# Editing a minibinder against a Spirochaetota shikimate kinase

The target is shikimate kinase from Spirochaetota.

Target sequence: MNCIILIGYRGVGKSTIAKAVAAKLECKQISLDTLLSEKIGNLQAFIKENGWEKFREEESELIEHLAYSNTVIDCGGGVVESEKNMNYLSALGTIFYLRASSQVIKERLITTNPRLSLSGTTVFNEIDEVLARRDPLYRKYADYVIDTTILSPDDSCEKIMSLYL

Starting minibinder: MSLSEEERKKLRELARKLLELRISGKGAEEAEEIEEELKKYMSQEIWNVFELVLEIFMDGAGREGLFEDFEEALDEILEEIEKEEEEEQ

Predicted starting complex, target first:
């Protein structure tokens, strides 16, 4: 029960903050998707050969049997949609929801992918819809909420450290 | 230089099917074939935008009107392809 688990939608800076926290604690940083790929190989190939149901079983089994301690775990944005997996992660450590406003997320995505705006307004409306649905789920499972709309990556890292220790 | 009406219809059908396959997690081989076909019509820069848009809409699985909205986003991307071809002439 001493892992730091980061959840949040795309564009909140989760990976950057995960690396910064791990550096300050002088501990490992692990991506959940990377762990899964290391266990079962190329994810698309696995699903093609074994089917989606088997893939979900492997994903849940991996998460259920994670035995890391003193580790920062970066989770995919959609992990929150599985109550079973979130219960396992909650048993492993402290869950931090890294949030940002819809506007900040859109701005960050455009900064990284400047031509995204050429795909029209429907993509940005979809971001609003997904975040509206997922924000309550992130808050449901999180022990703490870190508002990256207001906090810089460094300030977010310091706040996580303060709350964790 | 613009895409023919038949090509636009084909691309919309392929893109919709790709989103369907990605959401269901089924038909990875078919999904790969569709990606290869779509890439024939897109620069790497446009493909990177399409792929991000695809991921965003995958997150919306289950929402009513999702596929229609995705097709609208694709239509905007296709217009950009046509504008780039016109400017190069």
């Amino acid at each position: 029960m001493n892992c730091i688990i980061l959840i949040g939608y795309r564009g909140v800076g989760k990976s950057t903050i995960a690396k910064a926290v791990a550096a300050k604690l002088e501990c490992k940083q692990i991506s959940l998707d990377t762990l899964l790929s290391e266990k079962i190989g190329n994810l698309q190939a696995f699903i093609k050969e074994n089917g989606w149901e088997k893939f979900r079983e492997e994903e849940s089994e991996l998460i259920e049997h994670l035995a890391y301690s003193n580790t920062v775990i970066d989770c995919g944005g959609g992990v929150v949609e599985s109550e079973k997996n979130m219960n396992y992660l909650s048993a492993l450590g402290t869950i931090f929801y890294l949030r940002a406003s819809s506007q900040v997320i859109k701005e960050r995505l455009i900064t990284t992918n400047p031509r995204l705006s050429l795909s029209g307004t429907t993509v940005f409306n979809e971001i609003d819809e997904v975040l509206a649905r997922r924000d309550p789920l992130y808050r449901k499972y999180a022990d703490y909420v870190i508002d990256t709309t207001i906090l810089s990556p460094d300030d977010s890292c310091e706040k996580i450290m303060s709350l964790y220790l | 230089m613009s895409l023919s009406e038949e090509e636009r219809k084909k691309l919309r059908e392929l893109a919709r099917k790709l989103l369907e396959l990605r959401i269901s997690g089924k038909g990875a081989e078919e999904a790969e074939e569709i990606e290869e076909e779509l890439k024939k019509y897109m620069s790497q820069e446009i493909w990177n935008v399409f792929e991000l848009v695809l991921e965003i809409f995958m997150d919306g699985a289950g929402r009513e009107g999702l596929f229609e909205d995705f097709e609208e986003a694709l239509d905007e991307i296709l217009e950009e392809i046509e504008k780039e071809e016109e400017e190069e002439q």

Every structure and binding outcome here is a prediction, with no measurement behind it.

## 1. I56S/D59E

We begin with I56S/D59E in binder helix 3, which scores below the starting design, our template until something beats it. I56 lies against the target's V123, E126 and I127, and serine trades all that for a hydrogen bond to target R10. E59 keeps the salt bridge to R10 and reaches target Y9 and W52, but drops the bridge to R134. Lost hydrophobic contact is a plausible cost, though we cannot separate the edits.

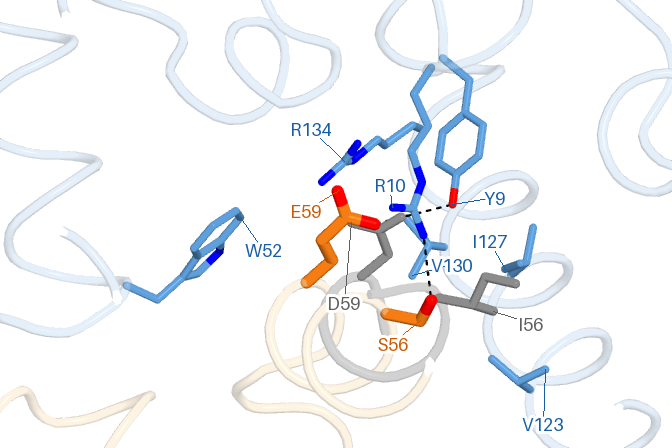
I56S/D59E near target Y9, R10, V123 and R134, with old side chains gray, new ones orange and target residues blue. Only one of the repeated predictions is pictured each time, with dashes for its possible hydrogen bonds; only those that persist from model to model count as bonds in the text.

## 2. F57S

Next door, F57S is predicted to diminish binding. The phenylalanine ring covers the target's T122, V123 and E126, while serine only grazes the last two. Hydrogen bonds gained elsewhere apparently cannot replace the ring.

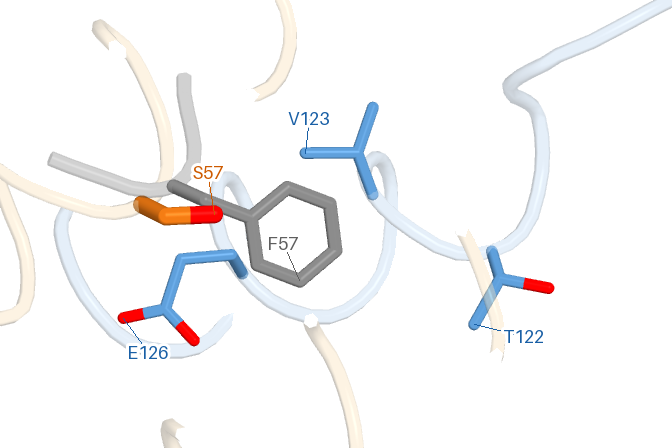
F57S beside target T122, V123 and E126.

## 3. G60A

G60A, further along helix 3, underperforms in silico. Both residues just brush the target's E126, V130 and R133, but binder L66, D69 and I77 each lose a contact. Perhaps even a methyl group disturbs how the helices sit.

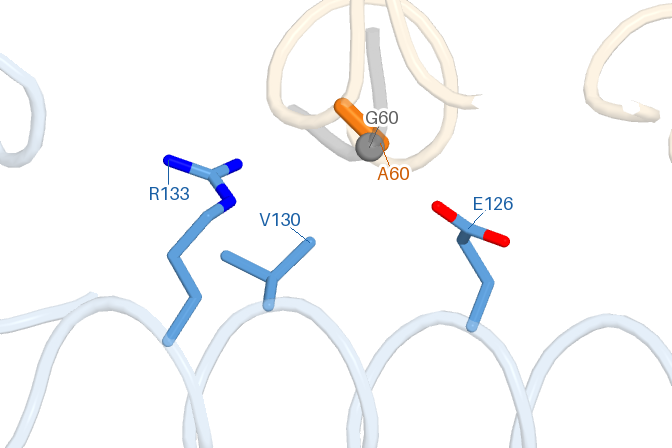
G60A with target E126, V130 and R133.

## 4. G60S

For G60S, the predicted effect is strongly negative. Serine gains a hydrogen bond to target E126, but the binder settles differently, and its A28, R63 and L66 lose contacts. Together with alanine, this suggests that the position has little room for a side chain.

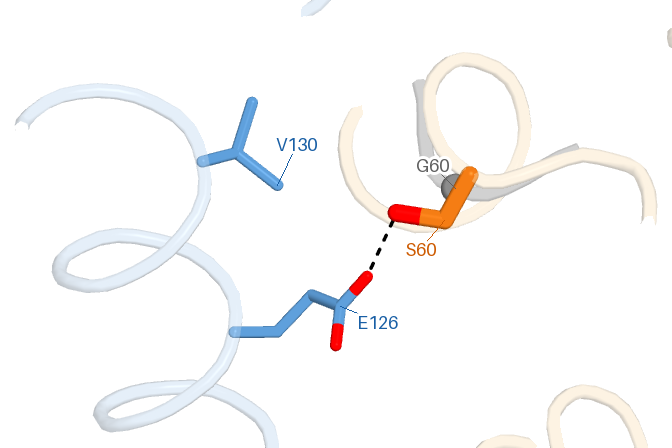
G60S near target E126 and V130, with the old binder superimposed on the new pose.

## 5. F57L

F57L scores far below the template. Leucine retains contact with target E126 but lets go of T122 and V123. Being hydrophobic is seemingly not enough here, although the contacts don't explain why leucine fares worse than serine.

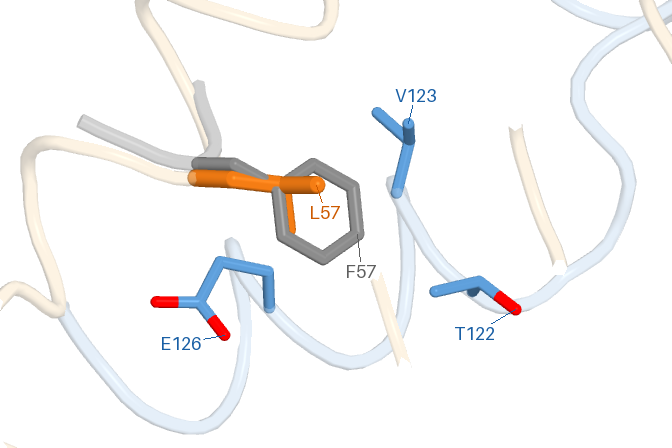
F57L facing target T122, V123 and E126.

## 6. E76F

In helix 4, E76F is heavily disfavored by the calculation. The glutamate rests against the target's loop at S119 and G120. With phenylalanine, the binder cannot be placed reliably, so we have no new contacts to read. A bulky nonpolar ring may be a poor partner for the loop's polar backbone.

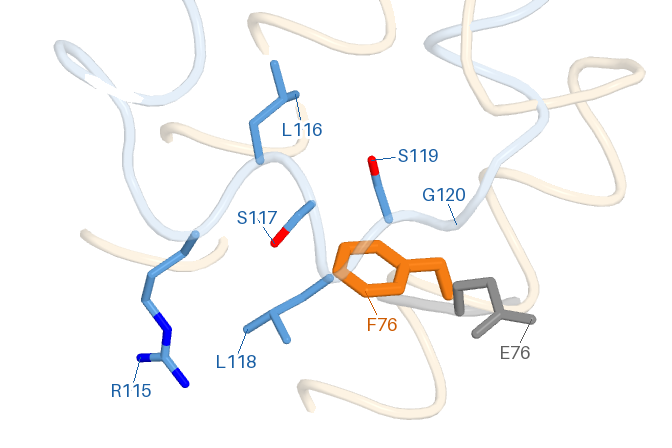
E76F beside target R115 through G120, with the variant overlaid on the earlier design's pose.

## 7. F57Y

F57Y is predicted to diminish binding sharply. Tyrosine still touches target V123 and E126, and adds hydrogen bonds to T122 and the V123 backbone. Yet the binder moves, and its E45, L66 and D69 lose contacts. Taking the substitutions together, I infer that this site suits the particular shape of an unadorned phenyl ring.

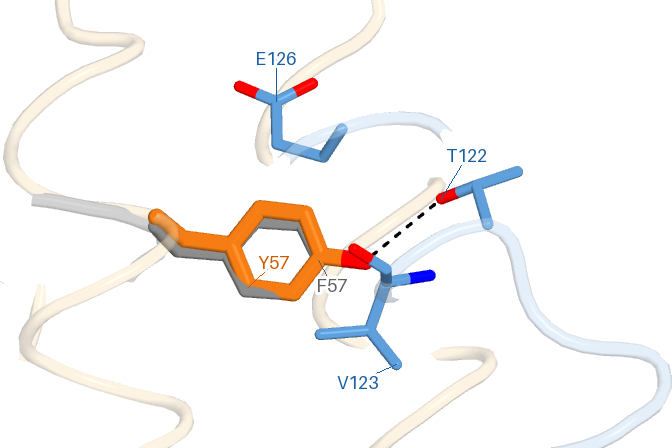
F57Y with target T122, V123 and E126, the old binder aligned to the new pose.

## 8. V49E/D69S

V49E/D69S outperforms the template in silico and takes its place. In helix 3, V49 touches the target's R115 and L116; glutamate gives up L116 but forms a salt bridge with R115 and a hydrogen bond with S119. In helix 4, D69 has a backbone hydrogen bond with target T122 but sits near the equally negative E126. Serine removes both the bond and the repulsion. Either edit could help by matching charges better, so the credit stays with the pair.

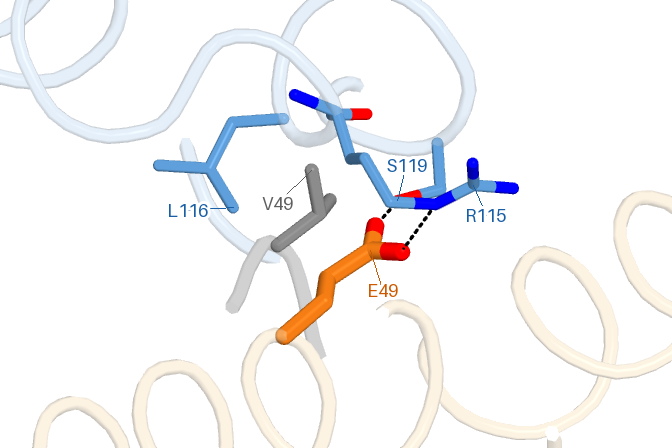
V49E beside target R115, L116 and S119.

## 9. E72K

E72K, a charge reversal in helix 4, is favored by the calculation and joins the template. Glutamate and lysine alike only skim target T122. Elsewhere, binder E84 gains a salt bridge to target R115, while contacts along the S119 loop rearrange. A positive charge might suit the acidic surroundings, but no direct contact explains the gain.

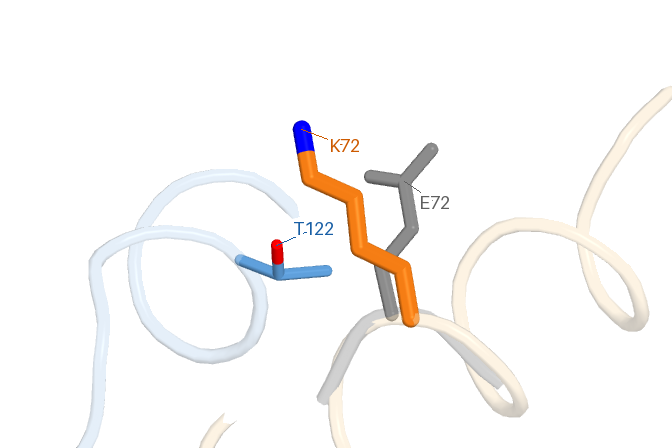
E72K near target T122.

## 10. E49F

The predicted effect of E49F is negative. Phenylalanine touches the target's R115, L116 and S119, but can make neither the salt bridge nor the hydrogen bond. Binder E76 and E80 also lose hydrogen bonds to the target backbone. Polar pairing seems worth more here than nonpolar bulk, and E49 stays.

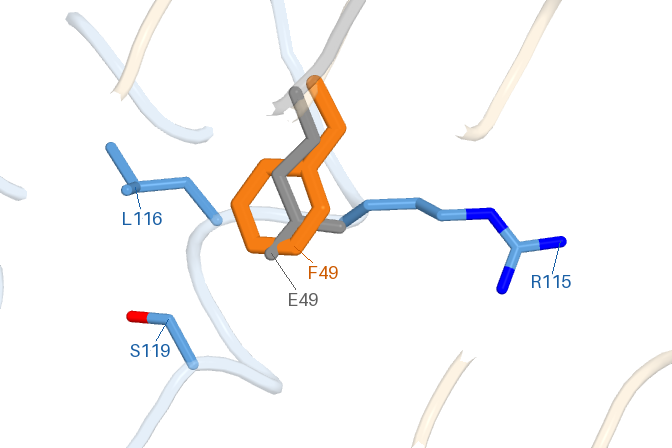
E49F against target R115, L116 and S119.

## 11. L21I

Over in helix 1, L21I is predicted to boost binding, and we carry it forward. Leucine has no lasting contact with the target, and isoleucine only brushes its G51. Binder D59 even loses its salt bridge to target R134. The contacts leave this gain unexplained; a change in the binder's own packing is one possibility.

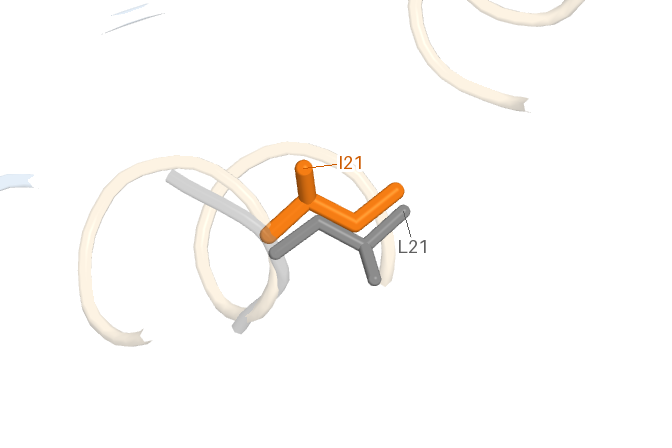
L21I, with no target residue near enough to draw.

## 12. E80Q

E80Q, in helix 4, scores level with the template, which we keep. The neutral amide still lies against target L118 but forfeits the salt bridge to R115. That bridge looks dispensable, perhaps because binder E49 and E84 also pair with the same arginine.

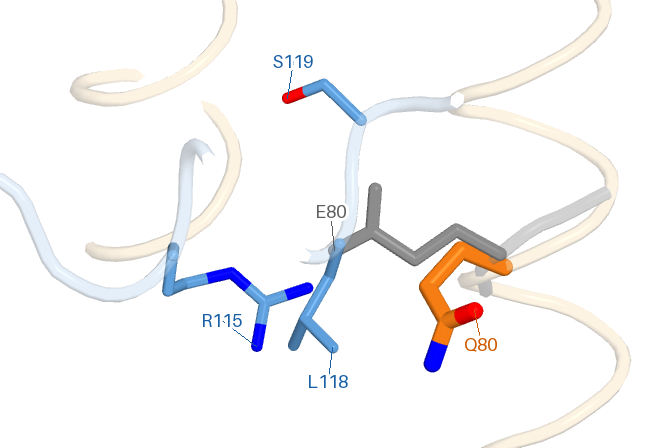
E80Q with target R115, L118 and S119.

## 13. L52T

L52T, in helix 3, leaves predicted binding about the same and is not adopted. Threonine preserves leucine's contacts with target N113 and L116 and adds a hydrogen bond to N113, while binder I46 loses touch with R115. The new bond may simply offset the smaller hydrophobic surface.

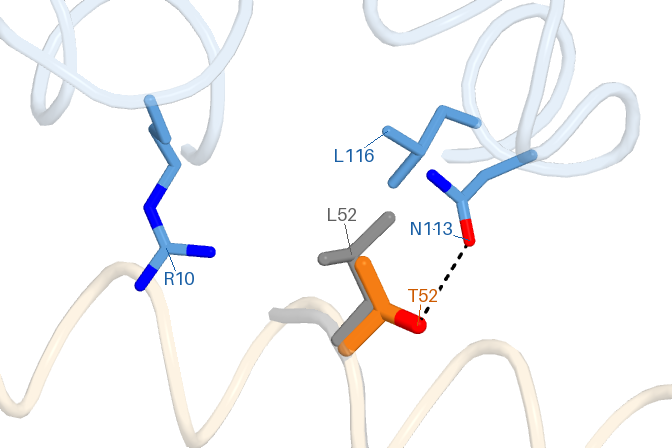
L52T among target R10, N113 and L116.

## 14. D59Y

D59Y underperforms badly in silico. In this template, the aspartate forms a salt bridge with target R10, a hydrogen bond with Y9 and a backbone hydrogen bond with R134, and it touches V130. Tyrosine merely leans against target R10 and W52. A short acid appears to fit this arginine-rich spot, which is also consistent with the earlier variant containing D59E.

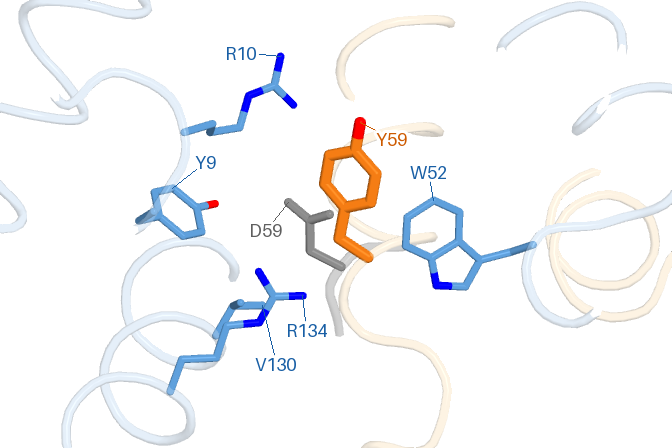
D59Y among target Y9, R10, W52, V130 and R134.

## 15. E84D

The calculation is essentially indifferent to E84D, so the template stands. Near the end of helix 4, the shorter acid still bridges to target R115, suggesting that either length will do.

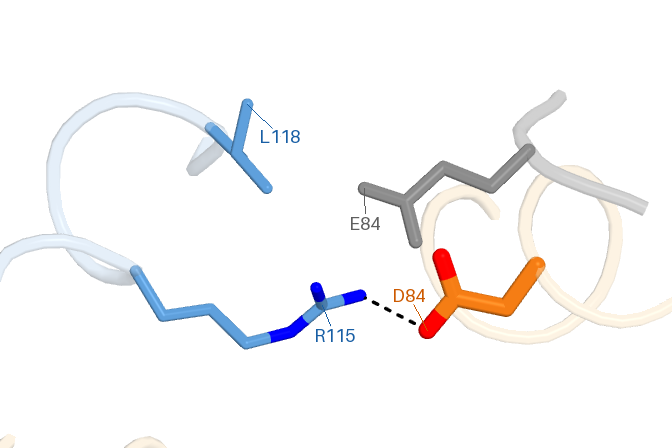
E84D near target R115 and L118.

## 16. E76L

E76L is predicted to diminish binding greatly. In this template, E76 touches target G120 and hydrogen-bonds to the backbone of T121 and T122, as well as the T122 side chain. Leucine can accept none of those bonds and simply rests against S119. As with phenylalanine, a nonpolar group probably leaves the target's polar groups without a partner.

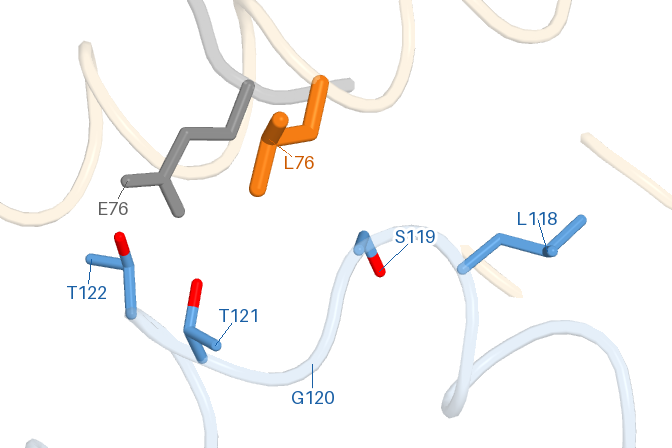
E76L beside target L118 through T122.

## What this target wants

The best design carries L21I/V49E/D69S/E72K. It scores far above the start, and its interface is predicted with confidence.

Final sequence: MSLSEEERKKLRELARKLLEIRISGKGAEEAEEIEEELKKYMSQEIWNEFELVLEIFMDGAGREGLFESFEKALDEILEEIEKEEEEEQ

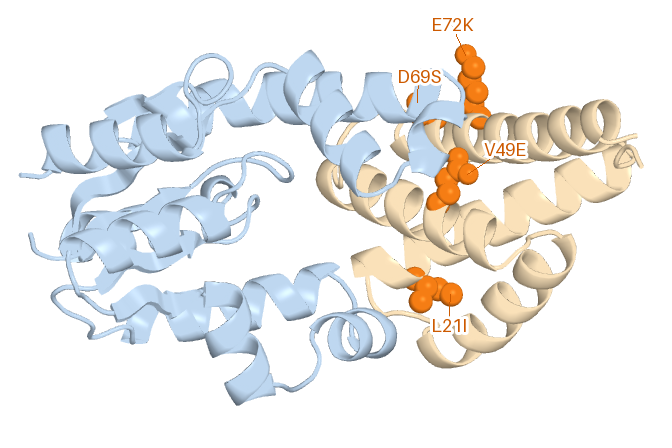
The final complex, with the target pale blue, the binder pale orange and side chains that differ from the start as orange spheres.

The predictions favor an interface built on binder helices 3 and 4. At its center, keep hydrophobic I56 against target V123 and I127, phenylalanine at 57 beside E126, and glycine at 60. The case for I56 is less certain, since it was only changed as part of a pair.

Around that center, the calculations favor well-placed acids: D59 for target R10 and Y9, E49 for R115 and S119, and E76 for the backbone of T121 and T122. They also favor I21, K72 and, in company with E49, S69, for less clear reasons. There is latitude at binder positions 52, 80 and 84, which tolerate threonine, glutamine and aspartate, respectively.

The predictions argue against bulky, uncharged replacements at 49, 59 and 76, against adding a side chain at 60, and against swapping out F57. At 57 and 60, even a new hydrogen bond comes with much weaker predicted binding when the binder is displaced.